# Minibinder substitutions against an AtuA-like ferredoxin-fold protein

The target was an AtuA-like ferredoxin-fold domain-containing protein from Pseudomonadota, possibly a single domain of it. Its binding site consisted of β-strands bordered by loops and helices, and the starting design was a three-helix minibinder of 63 residues.

Target sequence: MAKIVRDIAYVRSGDKGDVCTAGVIARTPADYAVLKASVTPAAVKSLYGDWVRGDVHCYPMDNIEAVVVVMERALGGGATKTLRLDQTGKSLGYALLRLPVLD

Starting design: GDEEEMEAEARELLADPGKLRYFERLARRFMRDYPEMKRKVPIAAQQEYDEFTDVMAAVRAAQ

Predicted starting complex, target first:
Amino acid sequence: MAKIVRDIAYVRSGDKGDVCTAGVIARTPADYAVLKASVTPAAVKSLYGDWVRGDVHCYPMDNIEAVVVVMERALGGGATKTLRLDQTGKSLGYALLRLPVLD
Amino acid sequence: GDEEEMEAEARELLADPGKLRYFERLARRFMRDYPEMKRKVPIAAQQEYDEFTDVMAAVRAAQ
């Protein structure tokens, strides 16, 4: 099976308005290098498709071995803004767990 | 769903001494650097950087 972010990181998701944010924290120091190479604006935009209508920014935070992802104009930027069948009330940012990693 | 899975993995983290040592190192670096990094982190990322405090609290509670 192809390796995904869930295999090498923990994800924390949040939102404010139509911006979806996520903290993607490496599980080990070795995983951080893979995470930085994999979690890019292009890769995130490709994963989310039409669910993110604005820009994607990725900010590596080397001191805590994490990448902060900011997704502008995200359809899931607050559970009440989307007609999601799962109805969990949780942020769309957890979809990042399924992002393929460069190996 | 995905949040529940991530919560379960966080509980496993707290039970693994090797993973706790790694995250405790990250917590020390976070606390050391927080005043300076908060001013330097782009505004769009500042809220999520601050939310890393929840991870730090869980690591400290496991000590």

All structures and outcomes were computed rather than measured, with each substitution judged by how its predicted interface scored. Every mutant was made from the best design so far, called the reference, and compared with it. The starting design was the initial reference.

## 1. K19I+D33Y

K19I+D33Y scored below the reference. In binder helix 2, Lys19 had only grazed target Tyr10, while Asp33 had hydrogen-bonded to target Asn63. Losing that bond may have mattered, but the mutant could not be placed reliably, and neither substitution was isolated.

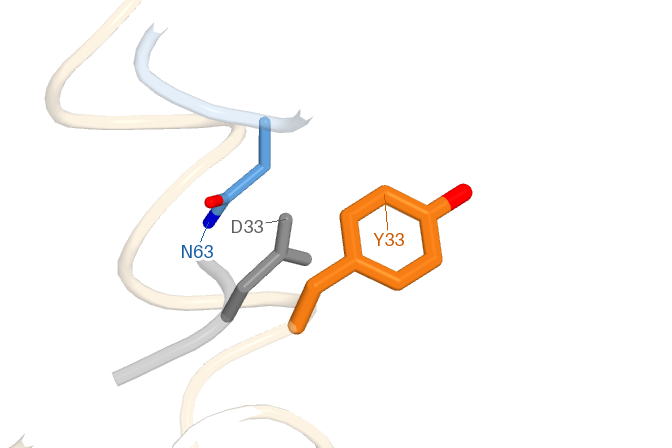
D33Y near target Asn63, with the mutant laid onto the reference pose, the old side chain in gray, the new one in orange and the target residue in blue. Each close-up shows one of several predicted models, with close polar atoms joined by dashes; the text goes by what most predictions agree on, which may be fewer bonds.

## 2. D2N

The predicted effect of D2N was negative. Asp2, at the start of binder helix 1, had formed salt bridges with target Arg6 and Arg98 and rested against Tyr94 and Leu97. Asparagine has a similar size but no charge, so this pose may have depended on those bridges. The mutant's own pose was uncertain.

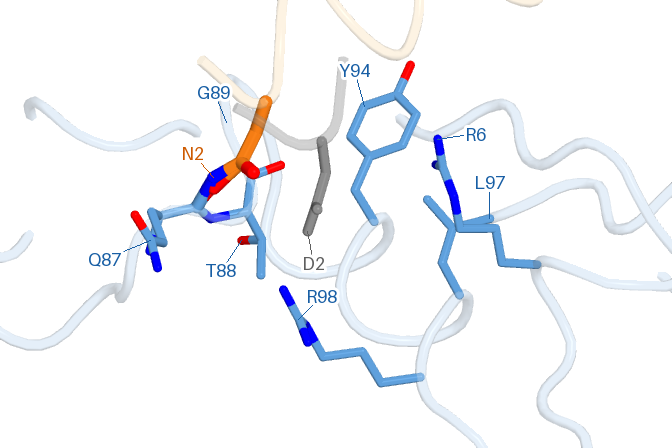
D2N with target Arg6, Tyr94, Leu97 and Arg98.

## 3. Y22R

Y22R was a poorer predicted binder. Tyr22 in binder helix 2 had lain along target Arg27, Thr28 and Pro29 and hydrogen-bonded to Glu65. A flexible arginine may not have made up for the ring's packing in this background, though no dependable pose was available to check.

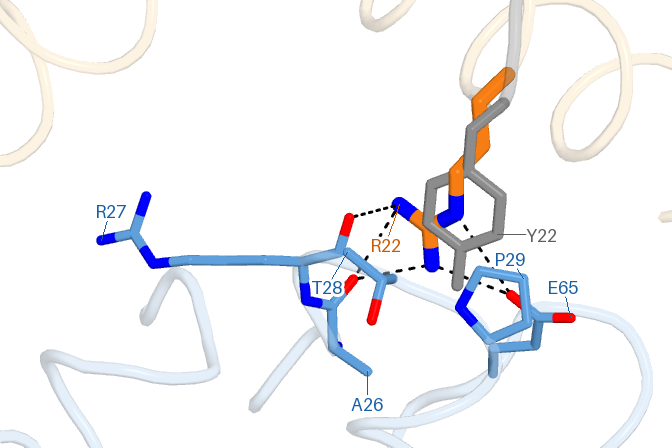
Y22R beside target Arg27, Thr28, Pro29 and Glu65.

## 4. E9G

E9G brought a predicted loss. Glu9 in binder helix 1 had touched target Tyr10 and paired with the charge of Arg27. Glycine has no side chain for either role and tends to destabilize helices, which could explain why no clear binding mode emerged.

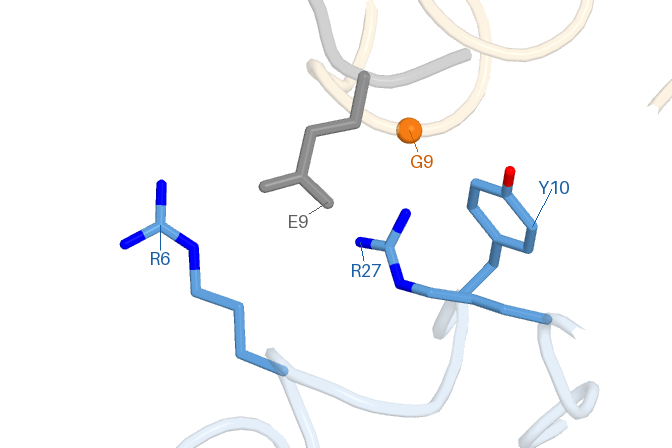
E9G with target Arg6, Tyr10 and Arg27.

## 5. D54E

The D54E mutant was predicted to bind more weakly. Asp54 in binder helix 3 had made no consistent contact with the target, and glutamate kept the charge while adding a methylene group. The mutant's placement was doubtful, and the contacts did not explain the loss.

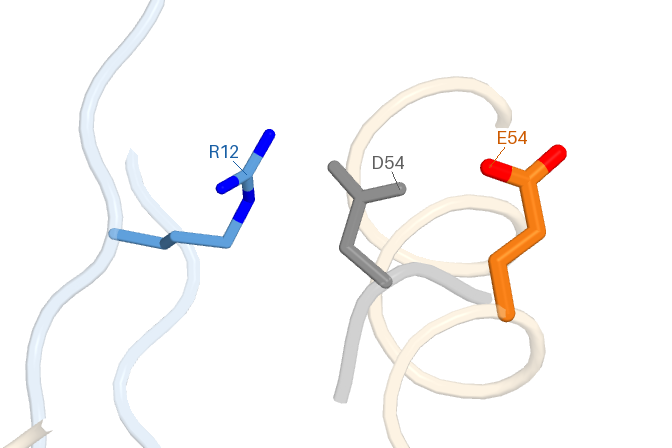
D54E near target Arg12, with the mutant overlaid on the reference pose.

## 6. F52T

F52T scored below the reference. Phe52 in binder helix 3 had covered target Ile25 and Ile64, a hydrophobic pair contributed by a strand and a loop. The smaller, more polar threonine probably covered them less well, although the complex was not modelled with confidence.

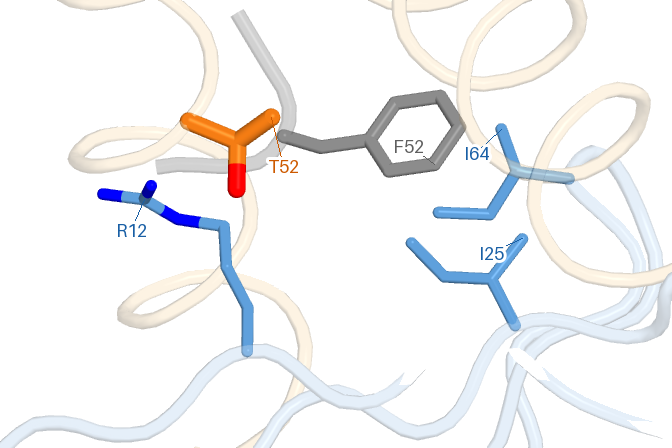
F52T laid onto the reference pose, with target Arg12, Ile25 and Ile64.

## 7. L26I

L26I had a negative predicted effect. Leu26 in binder helix 2 had sat against target Ile64 and Glu65. Isoleucine is also hydrophobic, but it branches closer to the backbone and suits helices less well. Shape may therefore have mattered here, though the new contacts could not be established.

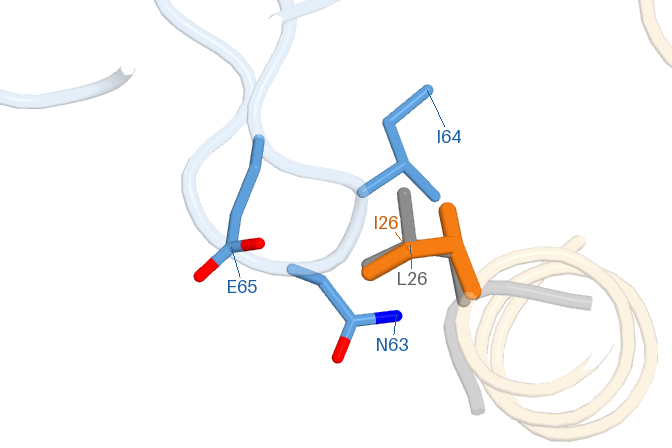
L26I beside target Asn63, Ile64 and Glu65.

## 8. D33N

D33N gave a poorer predicted binder, with no settled pose. Binder Asp33 had contacted and hydrogen-bonded to target Asn63. Asparagine can also form hydrogen bonds, but its amide is a weaker acceptor than a carboxylate. A preference for aspartate would fit both this result and mutant 1.

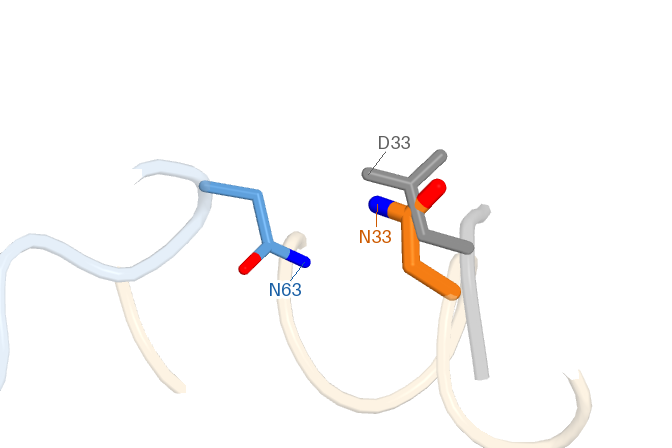
D33N next to target Asn63.

## 9. F23A+F52Y

F23A+F52Y was predicted to bind more weakly. Binder Phe23 had leaned on target Tyr10 and Ile25, and binder Phe52 on target Ile25 and Ile64. The substitutions removed one ring from this hydrophobic patch and added a hydroxyl to the other. Either could have been costly, and the unreliable pose did not distinguish them.

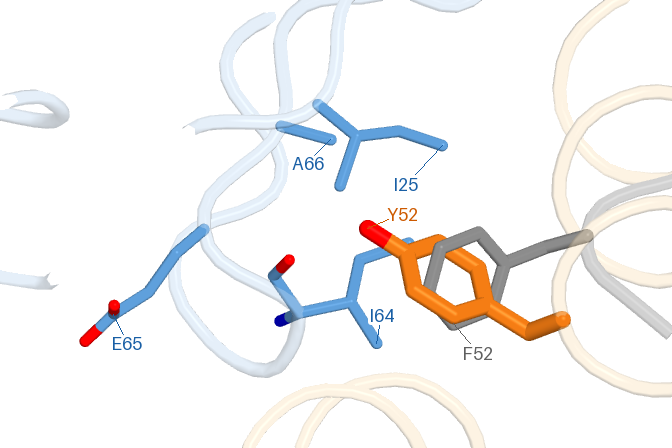
F52Y superimposed on the reference pose, with target Ile25, Ile64, Glu65 and Ala66.

## 10. M37L

M37L resulted in a predicted loss. Met37 in binder helix 2 had made only marginal contact with target Asn63, and the leucine mutant could not be positioned with confidence. The contacts offered no clear reason for the result.

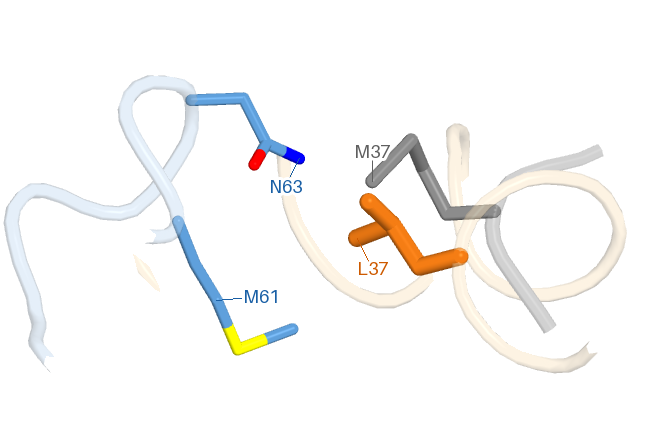
M37L near target Met61 and Asn63.

## 11. L26W

L26W scored below the reference, which was still the starting design. The space that binder Leu26 had filled beside target Ile64 and Glu65 may have been too small for tryptophan. Like L26I, this suggested a need for leucine's shape, although no trustworthy pose demonstrated a clash.

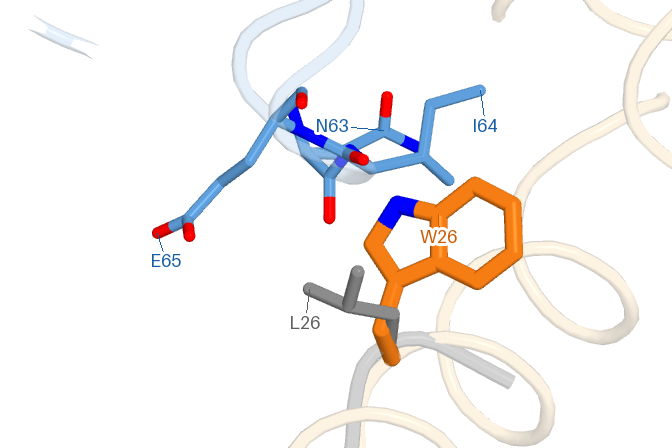
L26W laid onto the reference pose, beside target Asn63, Ile64 and Glu65.

## 12. Y22R+E51M

Y22R+E51M produced a large predicted gain and became the reference. Binder Arg22 kept the tyrosine's packing against target Thr28 and Pro29, hydrogen-bonded to the backbone of Ala26 and Arg27, and formed a salt bridge with Glu65. In binder helix 3, Met51 exchanged the glutamate's salt bridge to target Arg12 for packing against Arg12 and Ile25.

The pose also shifted. Binder Met37, Val41 and Ile43 gained contacts with target Met61, Tyr59 and Thr21, respectively. Binder Met6 left target Tyr10, and binder Leu26 and Arg29 lost their interactions with target Glu65.

Because Y22R alone had scored lower, E51M made the difference when Arg22 was present, plausibly by extending hydrophobic contact over the strands. E51M was not tried alone, so whether it needed Arg22 remained unknown.

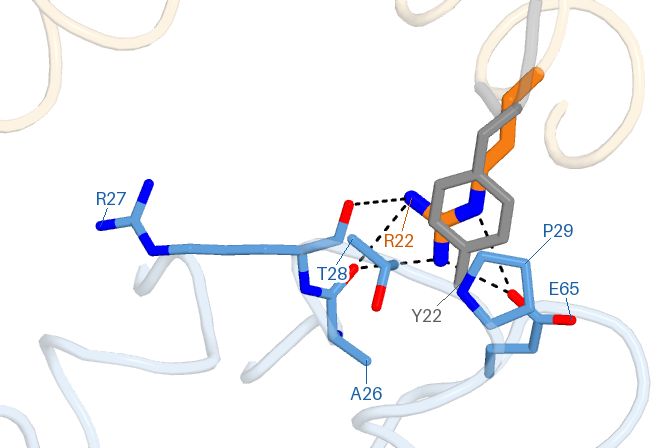
Y22R with target Ala26, Arg27, Thr28, Pro29 and Glu65.

## 13. L26F+M51V

L26F+M51V scored far below the new reference. Binder Leu26 had contacted target Ile64, and binder Met51 had reached target Arg12 and Ile25. Phenylalanine may have been too bulky, or valine too short. The pose was uncertain, and the loss could not be assigned to either substitution.

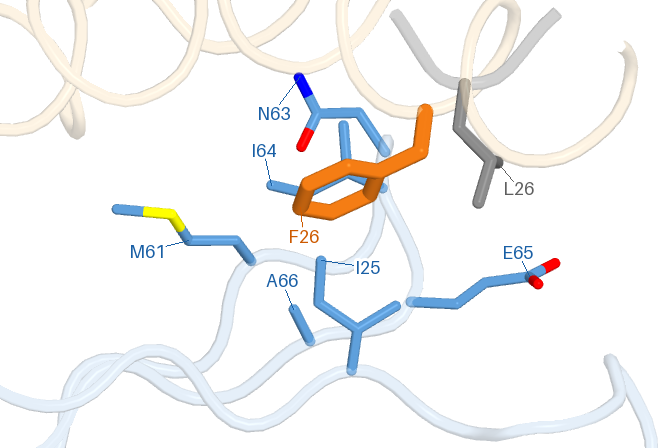
L26F overlaid on the reference pose, with target Ile25, Asn63, Ile64 and Glu65.

## 14. E48R

E48R was predicted to bind much more weakly. In the reference, Glu48 of binder helix 3 had lain against target Met61, Ile64 and Val68, all hydrophobic. Arginine's longer side chain and bulky charged tip were probably harder to accommodate there, and no convincing complex was obtained.

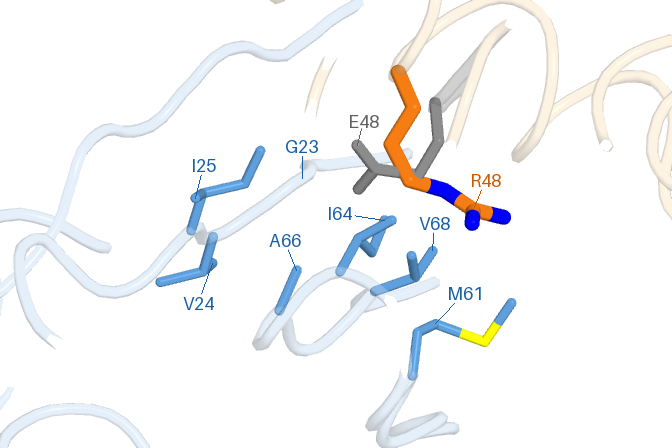
E48R among target Ile25, Met61, Ile64 and Val68.

## 15. A44F

A44F caused a large predicted loss. Ala44 in binder helix 3 had fitted against target Tyr59 and Val68. A phenyl ring in this close approach may have held the helix away from the strands, though the mutant's position was too uncertain to confirm it.

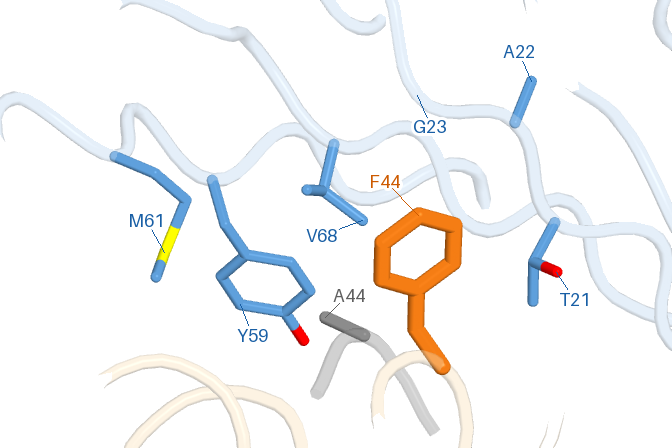
A44F near target Thr21, Tyr59, Met61 and Val68.

## 16. D2N

D2N, now made on the Y22R+E51M background, scored far above the reference and was carried forward. Binder Asp2 had touched target Tyr94 and formed a salt bridge with Arg98. Asn2 gave up the bridge, kept the packing, and hydrogen-bonded to target Arg12 and Tyr94 through both side chain and backbone. Binder Glu5 and Asp54 gained contacts with target Leu97 and Arg12, respectively, while binder Glu48 lost touch with target Ile64.

The same substitution had been unfavorable in mutant 2. By this stage Asp2 no longer paired with target Arg6, so its charge may have been cheaper to lose, and the shifted pose may have brought new partners within reach.

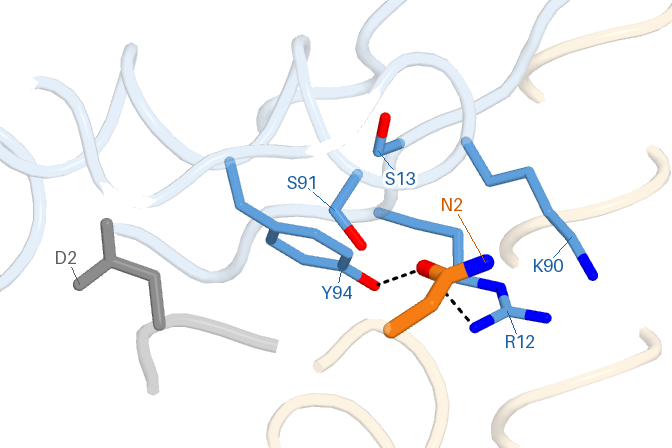
D2N with target Arg12, Ser91 and Tyr94, the old binder laid onto the new pose.

## 17. E48M

E48M was predicted to bind more tightly and became the reference. Binder Met48 kept the glutamate's contacts with target Met61 and Val68 and added Ile25 and Ile64. A flexible nonpolar side chain probably suited this hydrophobic patch better than either charged residue had. Elsewhere, binder Asn2 gained hydrogen bonds to target Ser91, and binder Glu5 came to rest against target Lys90.

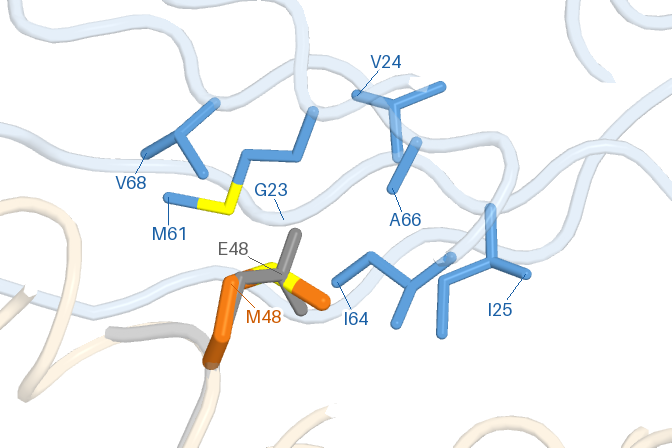
E48M among target Ile25, Met61, Ile64 and Val68.

## The best design and what the target favored

Mutant 17, carrying D2N+Y22R+E48M+E51M, was the best design overall. It scored far above the starting design, and its interface was predicted with confidence.

Its sequence: GNEEEMEAEARELLADPGKLRRFERLARRFMRDYPEMKRKVPIAAQQMYDMFTDVMAAVRAAQ

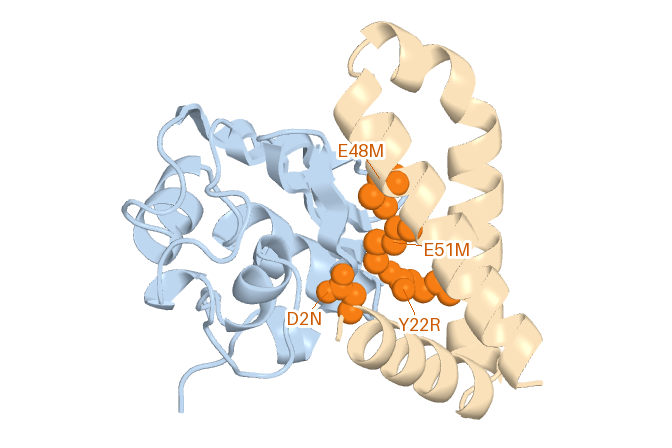
The whole final complex, with the target in pale blue, the binder in pale orange and side chains that differ from the start as orange spheres.

The predictions favored a hydrophobic center built around target Ile25 and Ile64. The binder supplied aromatic rings at Phe23, Phe30 and Phe52, a leucine at position 26, and long, flexible nonpolar side chains at Met48 and Met51. Beside them, the small Ala44 appeared to let helix 3 lie close to target Tyr59 and Val68. Support for binder Phe23 and Phe30 came mainly from their modelled contacts, since neither was changed alone.

Around that center, the predictions favored polar side chains with specific partners. Binder Glu9 lay against target Tyr10, binder Asp33 hydrogen-bonded to target Asn63, and binder Arg22 engaged target Glu65 and the backbone of Ala26 and Arg27. Binder Asn2 finished beside target Ser91 and Tyr94. Some of these choices depended on context: Arg22 scored well only alongside Met51, and Asn2 only after that pair was in place.

The changes to avoid, according to the predictions, were a charge at binder position 48, a bulky ring at 44, a β-branched or large aromatic residue at 26, a small polar residue at 52, glycine at 9 and loss of the carboxylate at 33. Even the conservative M37L and D54E scored lower in the starting design, so having little target contact did not make a position safe to change.